# Nanobody design against an RcnB family protein

The target was an RcnB family protein from Sphingomonas rhizophila: MSRVFRETRRDMTVRDRWNSDWRNDRRYDWRRYRDYNRSLFYLGSYYDPFGYGYNRFQIGWSLWPSYYGQNYWINDPWQYRLPPAYGPYRWVRYWDDALLVNVYTGEVVDVLYSFFW

The starting nanobody, numbered sequentially along its chain: EVQLVESGGGLVQPGGSLRLSCAASGRTISNYNVGWFRQAPGQEREFVALISRSGYKTDYSDSAKGRFTISRDNAKNTVYLQMNSLKPEDTGVYFCAAGRGPSLNFSYWGQGTQVTVSS

Modelled complex:
């Protein structure tokens, strides 16, 4: 645990910055992939941890911790042709959106609205 | 429009307890989500706990979970943070904040109350 954690921190000694360049990478052409794999993107009912309805979360917002609890993680982003999350980031489901969230601060750093059905 | 004033801070020994109060005026606190944050010297402000405006649902940082309890008393227009099993790393200025939206980007902030945990 601590050895892996230290190596991860050392690998990120410069600045761990997320950017949207992955959207131009053919490996992550999720729109086309989704068109051919529609049933994969049907996730069923969403449980809001606070009983609230949908709110369009925006890049730069900081979420409450329960919104990015492990139950909401997208554990295999590649399954949906999303890029791997690294360092402090995790892809999470929010209603039909996919959010990339810093799990230490709650900050949303990328978002795909209406990603799931 | 809503004004928030924190109180209840002080010097306490490790393992001790404090109860912070966030008194609201100008508007009823029942219409707001309320959070507690803390800031140690030279560090960024960090989230501690929140209580939603509806259903009295709460959320906590990992460092606060199990030791701190946030609660509200709408009749007194006040939100509380009960802090138990205090540690030196809990030292800092504690702020309450209020907002209507479901994020930590709160619109209204108090001026803070100092908590010092040392032997």

All structures and effects on binding were computed, and none was tested by experiment.

1. Replacing Asp59 with Ser and Leu104 with Ile was predicted to reduce affinity greatly relative to the starting design. In CDR2, Asp59 had hydrogen-bonded to the side chain and backbone of target Ser66 and touched target Phe50 and Pro65. In CDR3, Leu104 had lain against target Ser62 and Trp64, pairing its backbone with that of Ser62. The variant could not be placed reliably on the target, and neither replacement could be blamed alone.

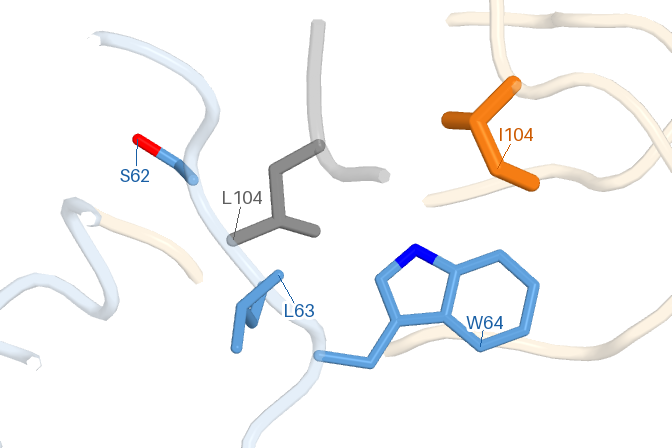
Leu104 to Ile, overlaid on the earlier pose near target Ser62, Leu63 and Trp64, with the old side chain gray, the new one orange and target residues blue. Only one of the repeated predictions is pictured each time, with dashes for its possible hydrogen bonds; the text goes by what most predictions agree on, which may be fewer bonds.

2. Once Gly55 to Arg was introduced in CDR2, the modeled interaction strengthened. Neither residue made a steady contact with the target, so the contacts did not explain the gain. This variant became the current lead.

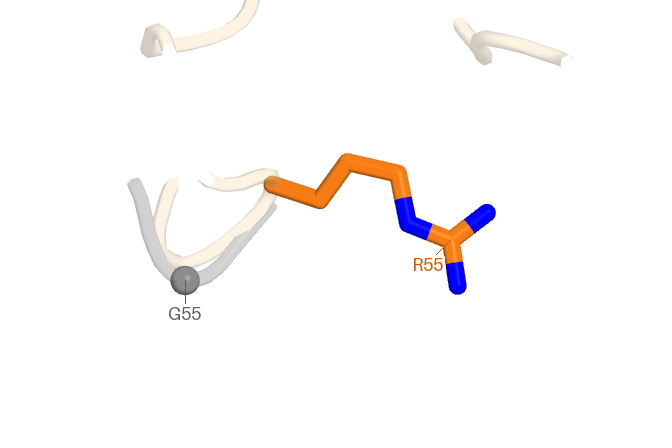
Gly55 to Arg, with the old binder overlaid on the new pose and no target residue close enough to draw.

3. Asp59 to Thr, together with Gly101 to Pro in CDR3, seemed in the model to hurt binding badly. No dependable pose emerged. Threonine lacks the carboxylate that had engaged target Ser66, while proline would restrict the backbone where glycine had grazed target Trp64. Either could have been responsible.

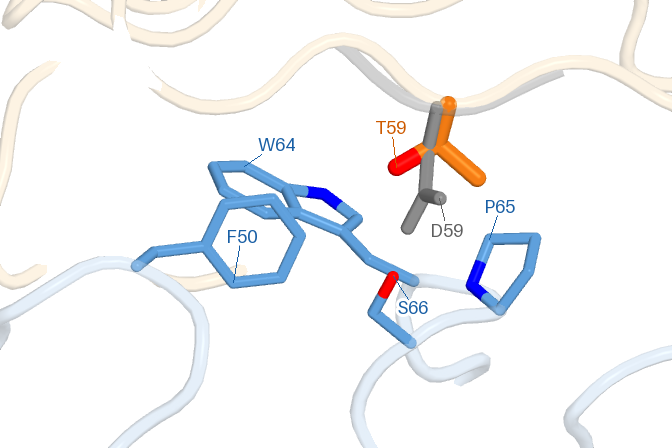
Asp59 to Thr, overlaid on the earlier pose near target Phe50, Trp64, Pro65 and Ser66.

4. Asn33 to Met, compared with the current lead, was predicted to reduce affinity sharply. This CDR1 asparagine had hydrogen-bonded to target Tyr52 and rested against target Trp64. The variant had no convincing pose, suggesting that a longer, nonpolar side chain could not stand in for the small amide.

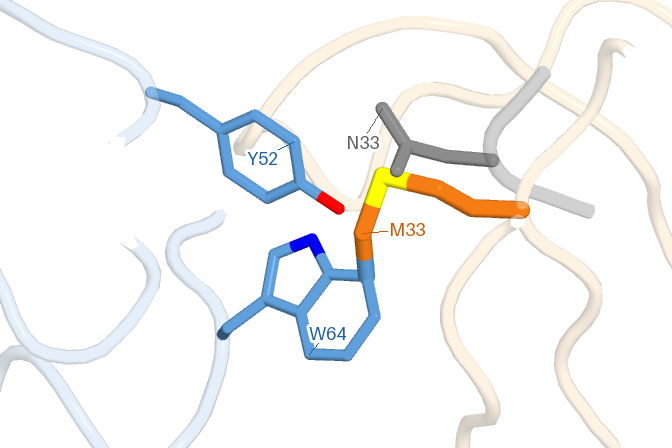
Asn33 to Met, with target Tyr52 and Trp64.

5. With Lys57 to Ile in CDR2, the computed interaction remained about the same. Both side chains lay against target Phe50, a contact that apparently needed hydrocarbon surface more than positive charge. The current lead kept its lysine.

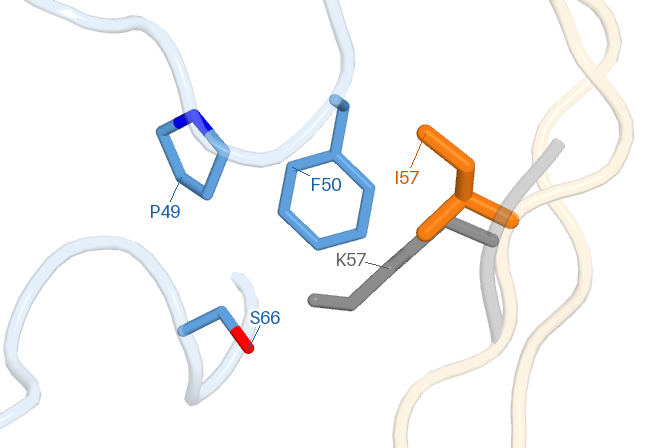
Lys57 to Ile, with target Pro49, Phe50 and Ser66.

6. Asn33 to Tyr appeared very damaging to predicted binding. The model again found no reliable placement. Tyrosine can form hydrogen bonds, but its hydroxyl sits at the end of a bulky ring. Taken with methionine, this suggested that the space by target Tyr52 and Trp64 suited a short polar residue.

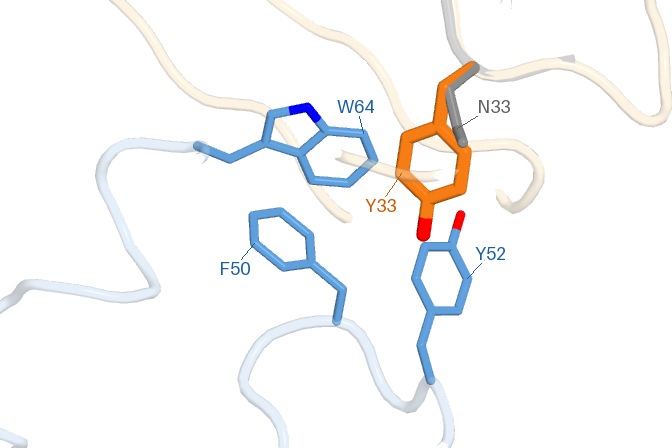
Asn33 to Tyr, overlaid on the earlier pose near target Phe50, Tyr52 and Trp64.

7. Asn31 to Thr in CDR1 was predicted to leave affinity roughly unchanged. Neither residue consistently reached the target, which probably explained the tolerance. The replacement was not carried forward.

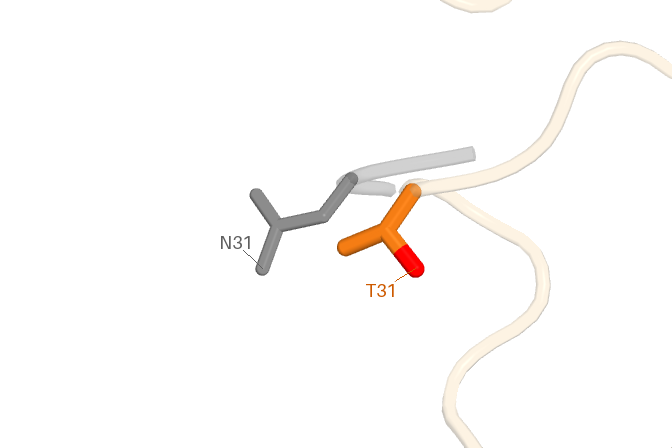
Asn31 to Thr, with no target residue close enough to draw.

8. When Asp59 to Lys and Leu104 to Phe were introduced, the modeled interaction weakened greatly. The variant's position on the target was uncertain. Lysine reversed the charge beside target Ser66, and phenylalanine added bulk beside target Ser62 and Trp64, but their effects could not be separated.

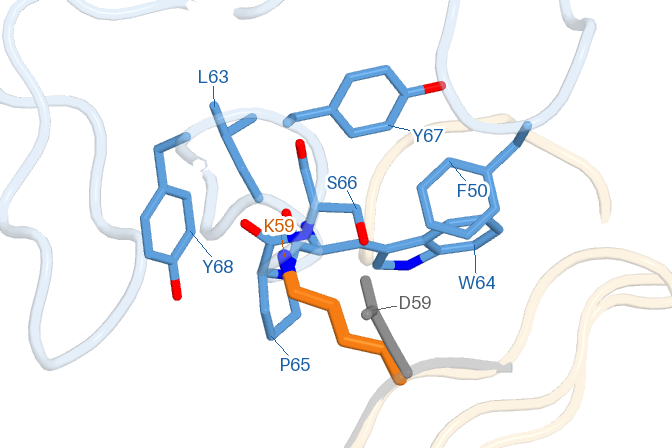
Asp59 to Lys, overlaid on the earlier pose near target Phe50 and residues Leu63 through Tyr68.

9. Pro102 to Ala in CDR3 looked highly unfavorable for predicted binding. The proline had nestled among target Tyr52, Asn55, Phe57, Trp64 and Tyr67, a largely aromatic cluster. With alanine, no trustworthy pose remained. Proline's ring packs well against aromatic faces and stiffens a loop, and both benefits were plausibly lost.

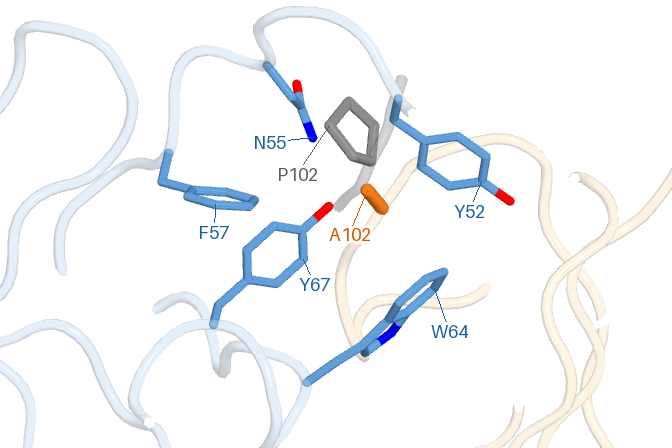
Pro102 to Ala, with target Tyr52, Asn55, Phe57, Trp64 and Tyr67.

10. Gly101 to Leu with Pro102 to Ser was predicted to lower affinity steeply, and the pose was again unresolved. Like alanine, serine removed the ring from the target's aromatic cluster. That loss might have sufficed, so the variant said little about leucine at 101.

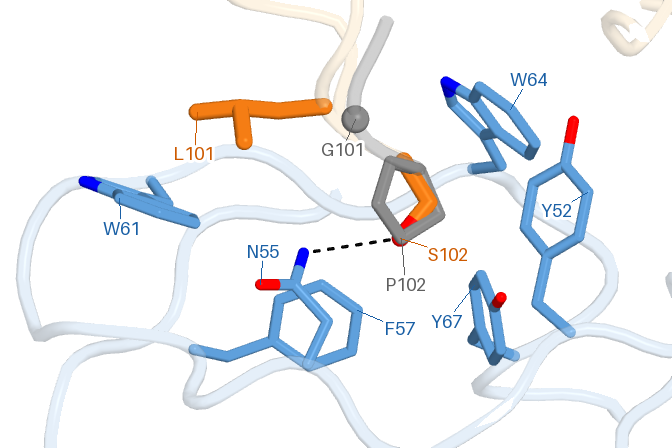
Pro102 to Ser and Gly101 to Leu, with target Tyr52, Asn55, Phe57, Trp61, Trp64 and Tyr67.

11. After Ser54 to Pro and Tyr56 to Gly in CDR2, the computed interaction grew stronger. Neither position held a steady target contact before or after, but the binder's Arg55, between them, gained a hydrogen bond to the backbone of target Gly51. Proline and glycine often favor turns, so the pair may have reshaped the loop. Both entered the current lead.

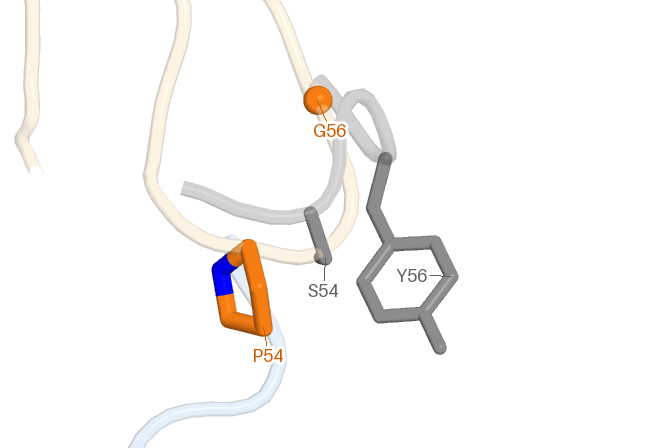
Ser54 to Pro and Tyr56 to Gly, with no target residue close enough to draw.

12. Arg53 to Gln with Lys57 to Asn, both in CDR2, seemed to hurt modeled binding. Position 53 kept its backbone hydrogen bond to target Tyr52, and position 57 still touched target Phe50, but the bond from binder Arg55 to target Gly51 disappeared. The shorter, polar asparagine may have suited the phenyl ring less well, although neither replacement was tested alone.

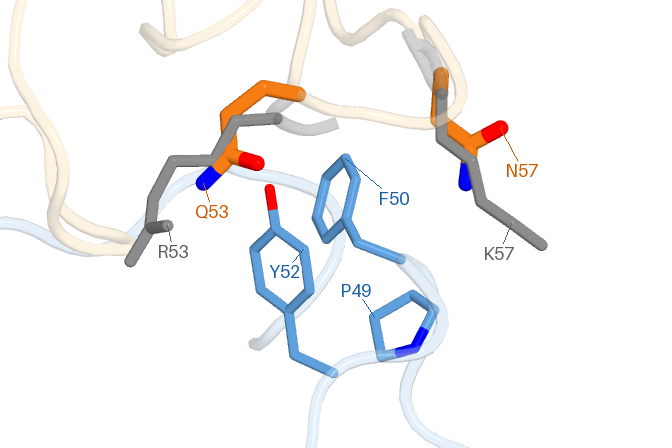
Lys57 to Asn and Arg53 to Gln, with target Pro49, Phe50 and Tyr52.

13. Returning Arg55 to Gly while changing Asn105 to His in CDR3 was predicted to reduce affinity greatly. Both positions lost hydrogen bonds to the target's backbone, at Gly51 and Ser62 respectively, and binder Arg53 lost its bond to target Tyr52. Binder Pro54 and Arg100 now met Tyr52, and binder Lys57 bonded to the backbone of target Pro49, but these new contacts apparently did not compensate.

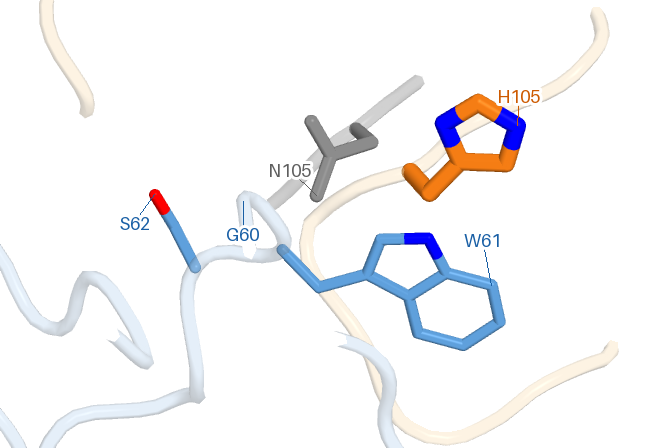
Asn105 to His, with target Gly60, Trp61 and Ser62.

14. When Lys57 to Ile was introduced into the current lead, the modeled interaction strengthened. Isoleucine kept the contact with target Phe50, while binder Arg55 lost its hydrogen bond to target Gly51, so that bond was evidently dispensable. The same replacement had been roughly neutral in variant 5, before Pro54 and Gly56 arrived. The altered loop may have presented isoleucine better to the ring, though the contacts did not show this. Ile57 was carried forward.

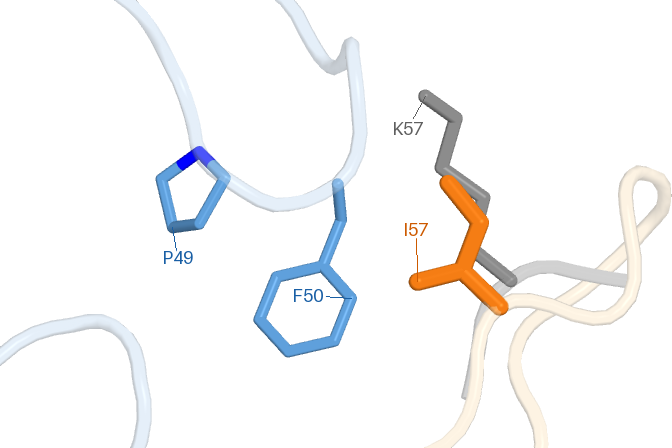
Lys57 to Ile, with target Pro49 and Phe50.

15. Leu104 to His appeared to harm predicted binding severely. Histidine kept the backbone pairing with target Ser62 and the contacts with Ser62 and Trp64, and even added a hydrogen bond to Ser62. Binder Leu50 and Pro102 gained contacts too. However, binder Ser52 left target Trp64, and binder Asn105 lost its bond to the Ser62 backbone. A polar ring probably fitted this spot less well than leucine and disturbed its neighbors.

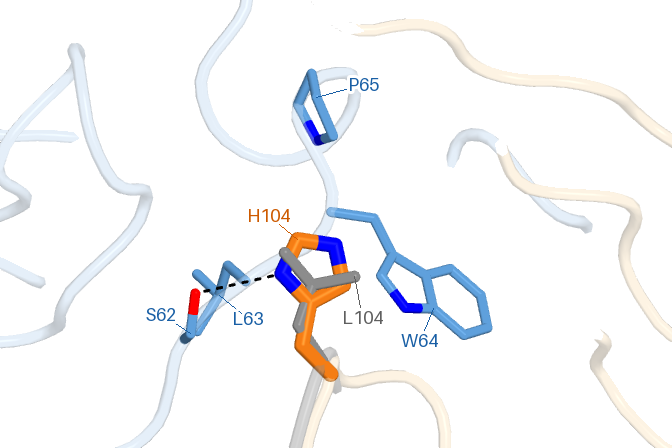
Leu104 to His, with target Ser62, Leu63, Trp64 and Pro65.

16. Gly101 to Arg was predicted to enhance affinity. Glycine had only brushed target Trp64, whereas arginine lay against target Trp61. Binder Arg55 also came to touch target Gly51, and binder Pro102 gained contact with Trp64. Arginine's long chain and flat, charged tip suit a tryptophan ring, which plausibly accounted for the gain. This variant became the current lead.

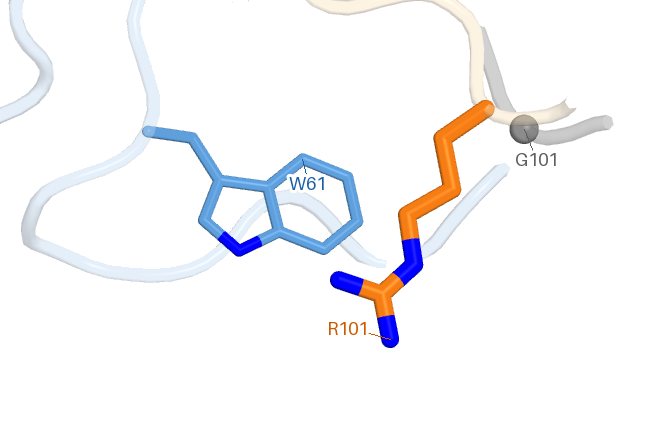
Gly101 to Arg, with target Trp61.

17. With Leu50 to Phe and Arg53 to Lys in CDR2, the computed interaction weakened markedly. Lysine preserved the backbone bond to target Tyr52, and the new phenylalanine reached the target's Phe50 as well as leucine's former partner, Trp64. Yet binder Asp59 lost contact with target Phe50 and Pro65, and binder Arg55 with target Gly51.

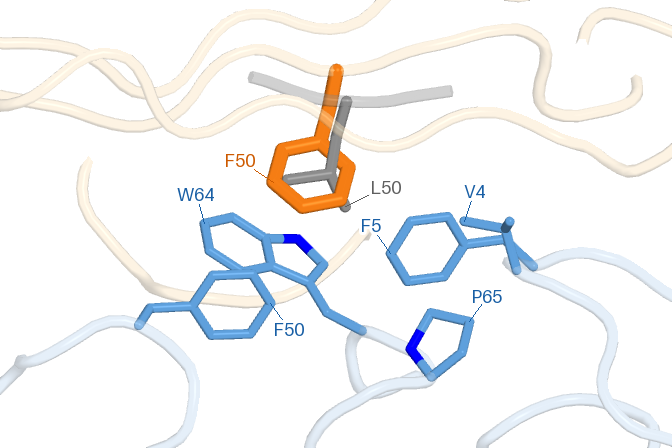
Leu50 to Phe, with target Val4, Phe5, Phe50, Trp64 and Pro65.

18. Leu50 to Phe alone seemed to hurt modeled binding badly. The ring again touched target Phe50 and Trp64, while binder Asp59 lost packing against target Phe50 and Ser66, and binder Arg55 left target Gly51. This replacement was therefore enough for a large predicted loss without Lys53, probably because the ring crowded its neighbors out of place.

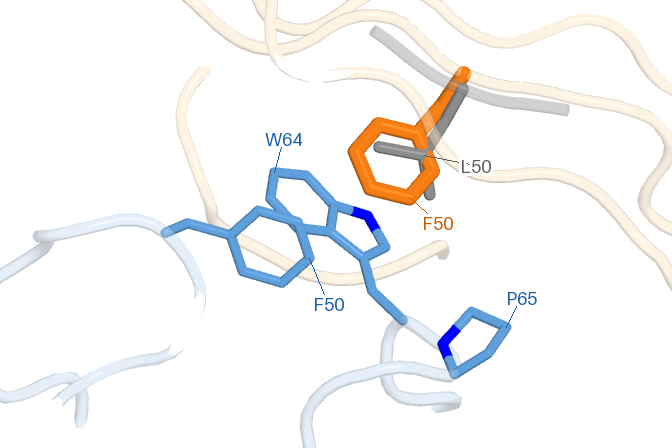
Leu50 to Phe, with target Phe50, Trp64 and Pro65.

The best design was variant 16, carrying Pro54, Arg55, Gly56, Ile57 and Arg101. It had a confidently modeled interface and was predicted to bind far better than the starting nanobody.

Its sequence was: EVQLVESGGGLVQPGGSLRLSCAASGRTISNYNVGWFRQAPGQEREFVALISRPRGITDYSDSAKGRFTISRDNAKNTVYLQMNSLKPEDTGVYFCAAGRRPSLNFSYWGQGTQVTVSS

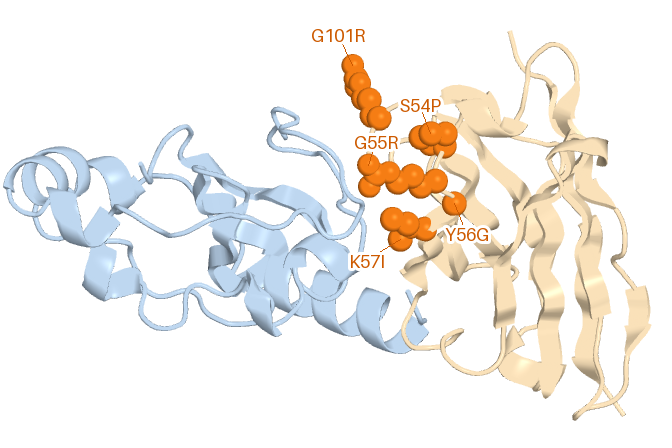
The final complex, with the target pale blue, the binder pale orange and side chains that differ from the start as orange spheres.

Overall, the predictions favored a binder fitted closely to the target's aromatic loops and the short helix from Pro65 to Tyr67. Single replacements supported a small amide at binder position 33 beside target Tyr52, proline at 102 in the aromatic cluster, and leucines at 50 and 104 against target Trp64. The best design also retained Asp59, bonded to target Ser66, and Asn105, bonded to the backbone of target Ser62, although these were only ever replaced in combination.

Predicted gains came from around that core: arginine at 101 against target Trp61, arginine at 55 and the Pro54 and Gly56 pair in CDR2, and, in that altered loop, isoleucine at 57 against target Phe50. The models argued against larger side chains at 33, an aromatic ring at 50, histidine at 104 and removal of the proline at 102. Added contacts did not help when established ones were displaced.